# A nanobody against a Clostridium starvation-inducible DNA-binding protein

The binder covered a patch of the target formed by the helix near its N-terminus, a loop further along the chain, and the helical stretches flanking that loop. This surface mixed polar and charged side chains with a few hydrophobic ones. The target was a starvation-inducible DNA-binding protein from Clostridium, and the binder was a 126-residue nanobody.

Target sequence: MAKQDSNKLVKELNIFVSNMGILYTKVHNYHWYIEGPGFFQLHKQYEEYYMAVSEDYDLVAERLLIMGYKPLANTNDYLENATLKDRKSEPISTKQSVTDLKADFKHISDQLKKLIDLSEEAGDDVTNDMMISLKTKYDKYIWMLDSYEG

Starting nanobody: QVQLVESGGGLVQAGGSLRLSCAASGRTDGLFAMGWFRQAQGKEREFVATINLLNDRTYYTNSVKGRFTISRDDATNTVYLQMNSLKPEDTAIYYCAATDTPDSRLFTSLEYMDYWGQGTQVTVSS

Modelled complex:
């Protein structure tokens, strides 16, 4: 049972790294292509988000290495293995970007819930604590974007 | 280390079906892909089918598309190859293979498979 749970945990962590690699690019896409009211606020806020995403997926990839596993580390594999979808390089209204990014963060938060459960089942307290910390952060991002929409 | 054990080979009439199994044991939680390669007498070993162990995406050589289906049982670390509409040219030793190389572009590449089974003979008679 514990071996099976660890197997699922390791694979799901690599899917998460892939999702974060995609999300990093996707938040840049929003940062560059937003147009409309709230541009200055969101342009700056989205920069803070992709910096946080960069730090977070480094943390998780390094956790994989510390556990003795190989993280996925190229853009082809991120596209191959991610469950989060890319966005076309085209303009987006500020309003629509908030809606879409909130959905992207919800996708990540749902995956973090799954990782909390998998790490608990594997008895991996360190990964469990890390996933809980990350979920706290991304749930706050969702709340902030939801509040911005009104 | 990872050990791979194939089963399910044999003799079958053209048009028939076989199901190959490959059970993986050992340190399997670091594997990225598993699948099947085959070697006909007098030919080089060639890619048949592999499955991405993270997302179940499947890859097939053109000559088997629509006839062969690769699948896996996550709980038992077992990969299956369902071979339907078999032809005499499918006659070969079928080898289970696996890789712990983190690069999906290499999941169909013979030279990047890190672990191999002993092989199982599939013979298709006319």
């Amino acid at each position: 049972m514990a071996k099976q749970d660890s197997n699922k945990l390791v694979k799901e962590l690599n899917i998460f790294v892939s999702n974060m690699g995609i999300l990093y690019t996707k938040v840049h896409n929003y940062h560059w292509y937003i147009e409309g009211p709230g541009f200055f606020q969101l342009h700056k806020q989205y920069e803070e988000y992709y910096m946080a995403v960069s730090e977070d997926y480094d943390l998780v990839a390094e956790r994989l290495l510390i556990m003795g596993y190989k993280p996925l580390a190229n853009t082809n594999d991120y596209l191959e293995n991610a469950t989060l979808k890319d966005r076309k390089s085209e303009p987006i209204s500020t309003k629509q970007s908030v809606t879409d990014l909130k959905a992207d963060f919800k996708h990540i938060s749902d995956q973090l819930k799954k990782l909390i459960d998998l790490s608990e089942e594997a008895g991996d307290d360190v990964t469990n604590d890390m996933m809980i910390s990350l979920k706290t952060k991304y749930d706050k991002y969702i709340w902030m974007l939801d509040s911005y929409e009104g | 280390q990872v050990q791979l054990v194939e089963s399910g080979g044999g003799l079958v009439q053209a048009g028939g079906s076989l199901r190959l199994s490959c059970a993986a044991s050992g340190r399997t939680d670091g594997l990225f892909a598993m699948g099947w390669f085959r070697q006909a007498q007098g030919k080089e070993r060639e890619f048949v089918a592999t499955i991405n162990l993270l997302n179940d995406r499947t890859y097939y050589t053109n000559s088997v598309k629509g006839r062969f289906t690769i699948s896996r049982d996550d709980a038992t670390n077992t990969v299956y190859l369902q071979m339907n509409s078999l032809k005499p040219e499918d006659t070969a030793i079928y080898y289970c293979a696996a890789t712990d190389t983190p690069d999906s572009r290499l999941f169909t590449s013979l030279e990047y498979m890190d672990y191999w089974g002993q092989g199982t003979q599939v013979t298709v008679s006319s």

All structures and changes in binding described here were computed, not measured. Residues are numbered sequentially along each chain, without an antibody numbering scheme.

At the start, the nanobody's CDR1 loop lay against target Asn7, Asn14, Tyr69, Lys70 and Leu72. CDR2 reached from target Lys11 to Glu80 and Asn81, while CDR3 met Lys70, Asn76, Asp77 and Glu80. Each design was made from, and compared with, the best one so far, called the parent.

1. The first design swapped Asn55 to Tyr and Tyr59 to Phe in CDR2. Asn55 had hydrogen-bonded to the backbone of target Glu80, and Tyr59 had also bonded to that residue. The binder's predicted grip was greatly loosened, and the parent stayed. No reliable bound structure emerged. Phenylalanine lacks tyrosine's hydroxyl, and a ring at 55 may have been too bulky so near the target backbone, but either swap could have been responsible.

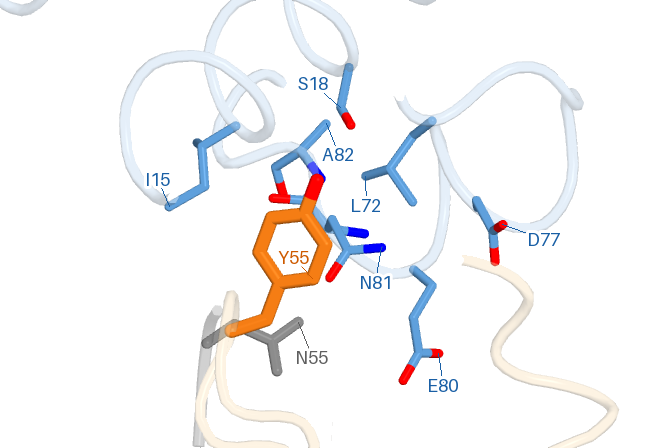
Asn55 to Tyr, laid onto the parent's pose near target Glu80 and Asn81, with the old side chain gray, the new one orange and target residues blue. Here and below, any dashes link polar atoms that lie close in one sampled model; the discussion ignores those that don't recur across predictions.

2. This design swapped Leu53 to Ile in CDR2 and Asp103 to Arg in CDR3. Leu53 had grazed target Lys11, and Asp103 had sat near the like charge of target Asp77. Interaction was predicted to be strongly disfavoured, and both swaps were dropped. The binder could not be placed with confidence. Reversing a repulsive charge looks attractive on paper, but arginine's length or isoleucine's branching may have disturbed a loop.

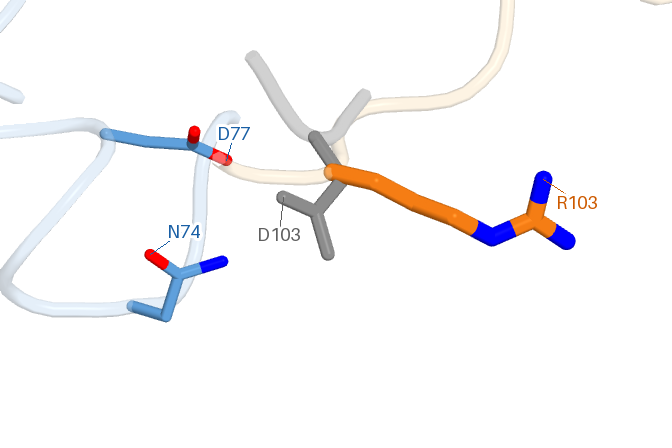
Asp103 to Arg, with target Asn74 and Asp77.

3. Phe32 in CDR1, which had rested against target Asn14, Lys70 and Leu72, was swapped to Tyr. Introducing this swap sharply lowered the predicted affinity, so it was discarded. No dependable pose remained. Since the only addition was a hydroxyl, the ring probably occupied a snug site with no room or bonding partner for one.

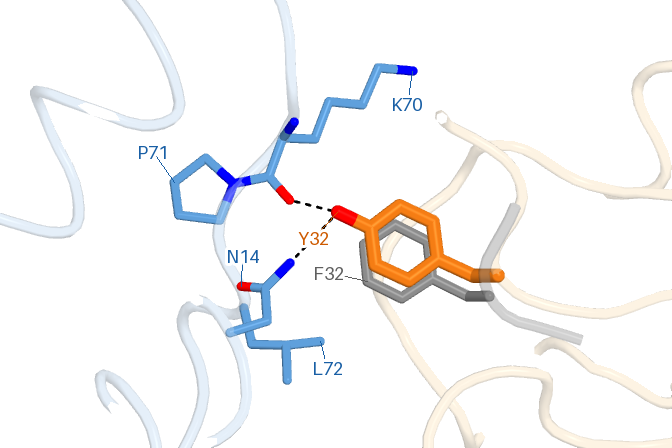
Phe32 to Tyr, with target Asn14, Lys70, Pro71 and Leu72.

4. The binder was altered by swapping Arg105 to Leu in CDR3, where the arginine had leaned on target Asn76. Its modelled grip was much loosened, and the parent was kept. The binding geometry became uncertain. A short, greasy side chain may have suited this polar spot poorly, although the one contact hardly explained so large a loss.

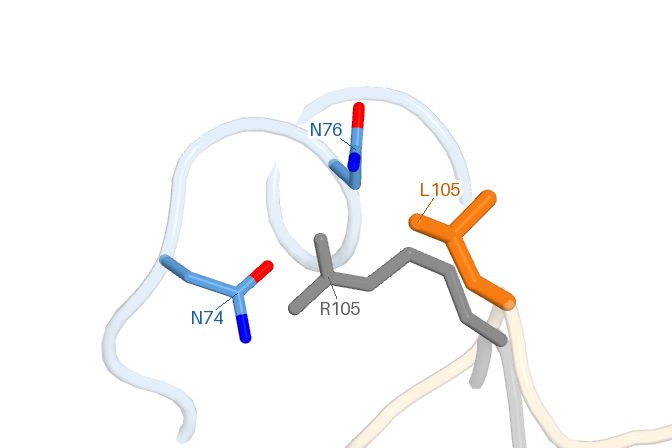
Arg105 to Leu, with target Asn74 and Asn76.

5. Arg57 in CDR2, which had lain against target Glu80 and formed a salt bridge with it, was swapped to Lys. Interaction was predicted to be favoured, and this design became the parent. Lysine kept both the packing and the salt bridge, while the backbones of binder Asp29 and Leu31 gained hydrogen bonds to target Lys11. The slimmer cation may have let the nanobody settle differently, since the new contacts lay away from the swap.

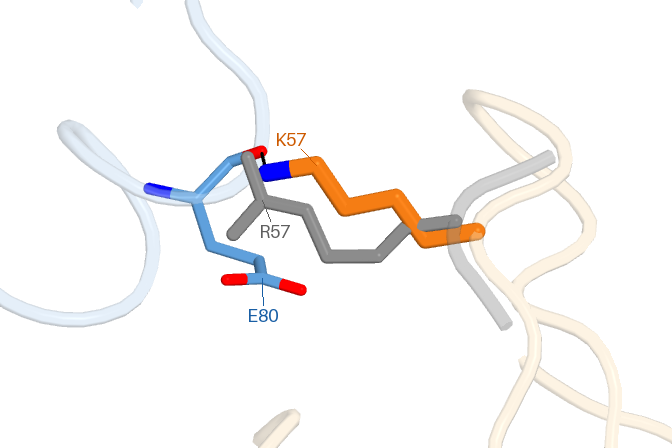
Arg57 to Lys, with target Glu80.

6. This design combined Asn52 to Phe in CDR2 with Ser104 to Asn in CDR3. Asn52 had hydrogen-bonded to target Asn81, and Ser104 to target Asn76 and Asp77. Introducing the pair lowered the computed affinity severely, and neither swap was kept. No trustworthy complex was obtained. Phenylalanine's side chain cannot hydrogen-bond as asparagine's did, and the larger residue at 104 may have upset the serine's close fit, but the effects could not be separated.

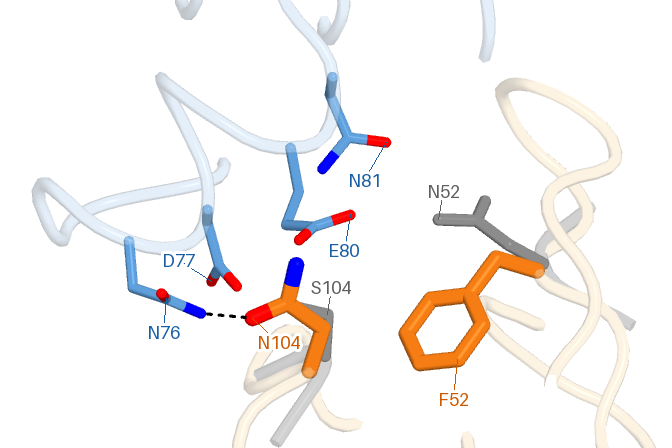
Ser104 to Asn and Asn52 to Phe, with target Asn76, Asp77, Glu80 and Asn81.

7. The binder was altered by swapping Leu54 to Val and Ser104 to His. Leu54 had nestled against target Lys11, Ile15 and Asn81, while Ser104 had bonded to target Asn76 and Asp77. The predicted grip was drastically loosened, leaving the parent in place. The pose was unresolved. Valine may have been too short to fill the leucine's space, histidine too large for the serine's, or both.

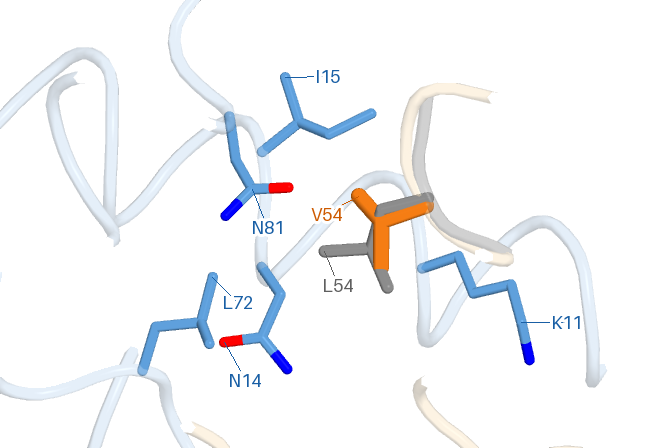
Leu54 to Val, laid onto the parent's pose near target Lys11, Ile15 and Asn81.

8. Asn52, the binder's hydrogen-bond partner for target Asn81, was swapped to Glu. Interaction was disfavoured in the prediction, and the swap was dropped. The glutamate lost that bond and sat near target Glu80, where repulsion was the likely cost. Binder Arg27 gained contacts with target Met67 and Tyr69, but binder Asp29, Leu31 and Leu53 let go of target Lys11.

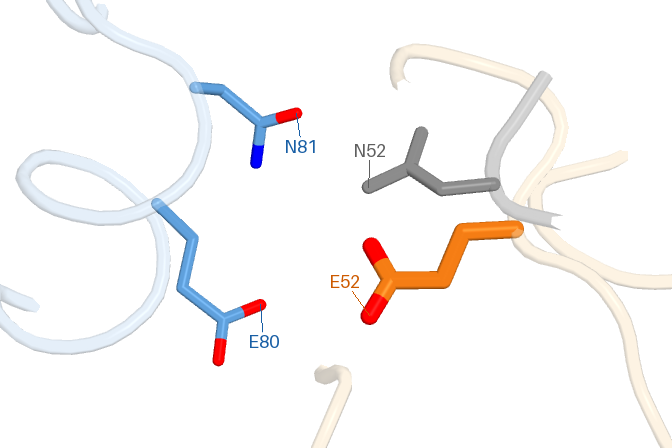
Asn52 to Glu, with target Glu80 and Asn81.

9. This design swapped Leu53 to Pro and Ser104 to Ile. Leu53 had rested on target Lys11, and Ser104 had bonded to target Asn76 and Asp77. Introducing these swaps greatly lowered the expected affinity, and the parent stood. No convincing bound arrangement was found. Proline restricts the backbone and could have bent CDR2, while isoleucine replaced a small hydrogen-bonding group with hydrophobic bulk. Either might have been enough.

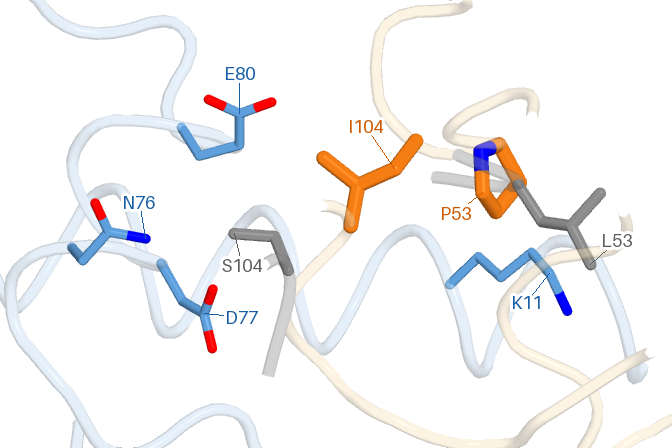
Ser104 to Ile and Leu53 to Pro, laid onto the parent's pose with target Lys11, Asn76, Asp77 and Glu80.

10. The binder was altered by swapping Asn52, still bonded to target Asn81, to Tyr. Its predicted grip was tightened, and this design, carrying Lys57 and Tyr52, became the parent. The tyrosine lay against target Asn81 and hydrogen-bonded to both it and Asp77. Its longer reach and neutral hydroxyl probably suited this acidic neighbourhood. Around target Lys11, the binder's Asp29 and Leu31 bonds were lost, Leu53 traded packing for a backbone hydrogen bond, and Arg72 brought a like charge close.

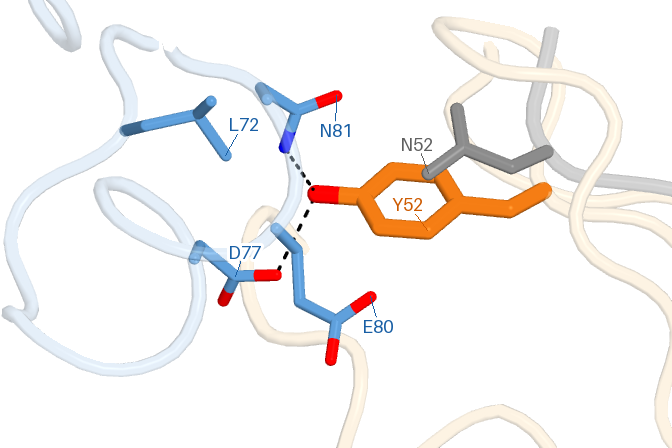
Asn52 to Tyr, with target Leu72, Asp77, Glu80 and Asn81.

11. This design swapped Pro102 to Thr and Ser104 to Thr in CDR3. Pro102 had pressed against target Lys70 and Leu72, and Ser104 had retained its bonds to target Asn76 and Asp77. Interaction was computed to be heavily disfavoured, so the parent remained. The complex could not be modelled reliably. Losing proline may have relaxed the loop, and although threonine kept a hydroxyl at 104, its extra methyl may have crowded the site.

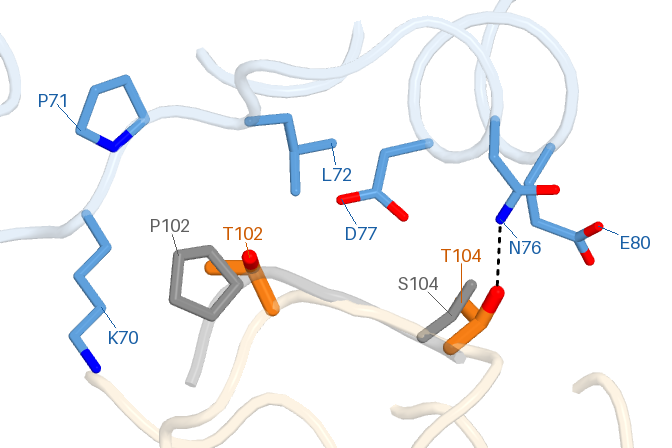
Pro102 to Thr and Ser104 to Thr, with target Lys70, Leu72, Asn76 and Asp77.

12. This design swapped Asp29 to Ala in CDR1 and Asp100 to Glu in CDR3. Asp29 had touched target Asn7 and Tyr69, hydrogen-bonding to the latter, and Asp100 had formed a salt bridge with target Lys70. Introducing the pair raised the predicted affinity, and both swaps passed into the new parent. Ala29 fitted against target Asn7, Val10 and Tyr69, and its backbone bonded to Asn7. Binder Thr28 also bonded to Asn7, and Arg27 to the backbones of target Met67 and Gly68. Glu100 only brushed Lys70, and binder Leu53 lost its bond to target Lys11. A small, uncharged residue may have let CDR1 sit closer, though neither swap was tested alone.

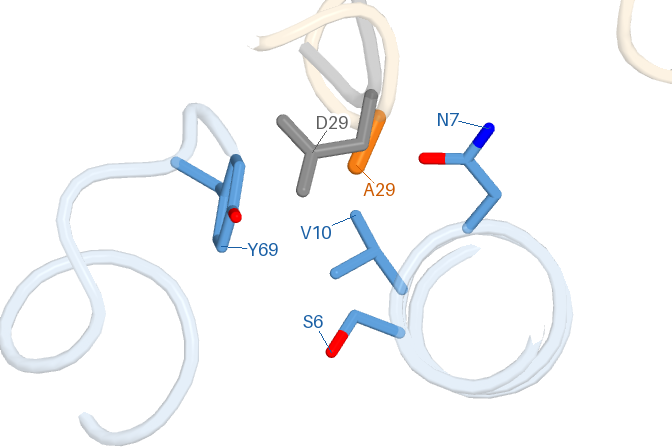
Asp29 to Ala, with target Ser6, Asn7, Val10 and Tyr69.

13. The binder was altered by swapping Tyr59, which by now had no consistent target contact, to Trp. Its modelled grip stayed about as it was, and the parent was retained. Tryptophan found no lasting partner either, although binder Asn77 in the framework gained a hydrogen bond to target Asn7. Position 59 probably lay too far outside this interface for the larger ring to matter.

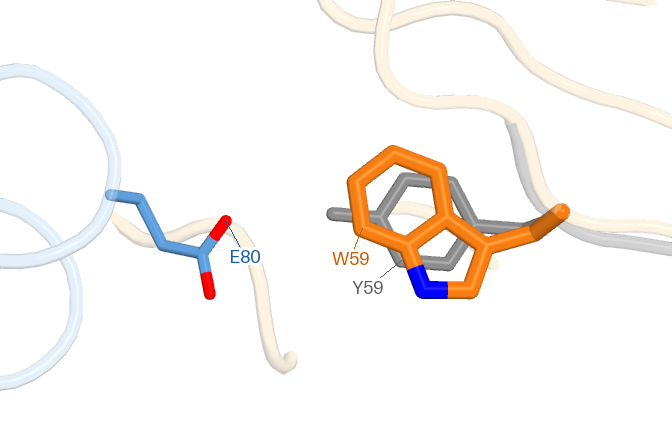
Tyr59 to Trp, with target Glu80.

14. This design swapped Tyr52 back to Asn, and Ser109 to Lys in CDR3. Tyr52 had bonded to target Asp77 and Asn81, whereas Ser109 had made no regular contact. Interaction was predicted to be disfavoured, and both swaps were rejected. Asn52 reached only Asn81, and Lys109 stayed clear of the target. Binder Leu53, Leu54 and Tyr59 picked up contacts, but Arg27 lost target Met67 and Pro102 lost target Leu72. Removing the tyrosine was the likelier cause, in line with design 10, though the lysine could have contributed.

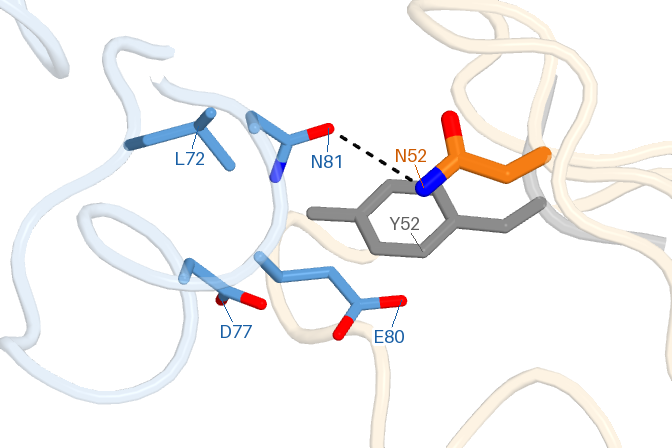
Tyr52 to Asn, with target Leu72, Asp77, Glu80 and Asn81.

15. Thr28 in CDR1, which had hydrogen-bonded to target Asn7, was swapped to Asn. Introducing this swap kept the predicted affinity roughly unchanged, and the parent stayed. Asparagine made a bond to the same partner, suggesting that either small polar side chain could serve.

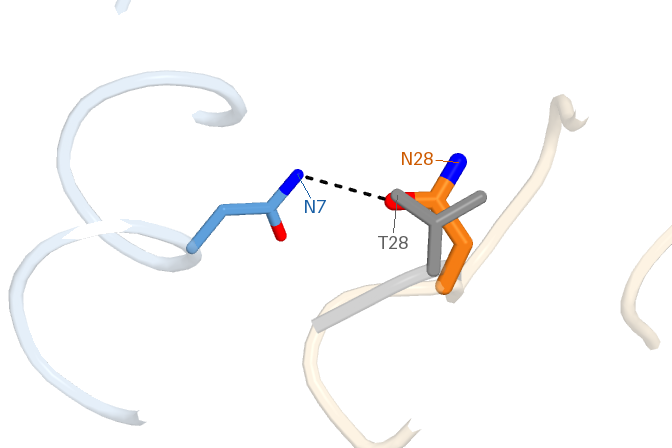
Thr28 to Asn, with target Asn7.

The best overall was design 12, carrying Asp29 to Ala, Asn52 to Tyr, Arg57 to Lys and Asp100 to Glu. It was predicted to bind far better than the starting nanobody, and its interface was modelled with confidence.

Final nanobody: QVQLVESGGGLVQAGGSLRLSCAASGRTAGLFAMGWFRQAQGKEREFVATIYLLNDKTYYTNSVKGRFTISRDDATNTVYLQMNSLKPEDTAIYYCAATETPDSRLFTSLEYMDYWGQGTQVTVSS

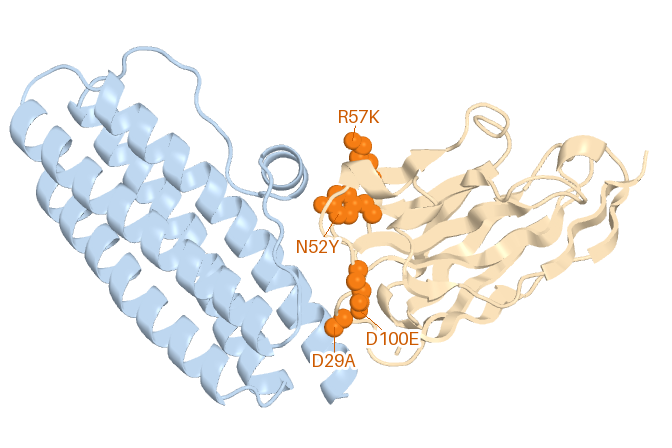
The final complex, with the target pale blue, the binder pale orange and the side chains that differ from the start as orange spheres.

Around target Asn76, Asp77, Glu80 and Asn81, the predictions favoured neutral hydrogen-bonding groups and a positive charge. Binder Tyr52 spanned Asp77 and Asn81, Asn55 bonded to Glu80 and Asn81, and Ser104 held Asn76 and Asp77. At 57, lysine was preferred to arginine as the partner for Glu80.

Elsewhere, the predictions favoured close-fitting nonpolar side chains: binder Phe32 and Pro102 against target Lys70 and Leu72, Leu54 against Lys11 and Asn81, and probably Ala29 against Val10 and Tyr69. Binder Arg27 and a small polar residue at 28 supplied nearby hydrogen bonds. The salt bridge from position 100 appeared dispensable, and position 59 accepted either tyrosine or tryptophan in the later pose.

The predictions argued against a negative charge at binder position 52, a hydroxyl on Phe32 and leucine in place of Arg105. Every design that enlarged Ser104 also fared far worse, so keeping the serine was the safer choice, although each of those designs carried a second swap.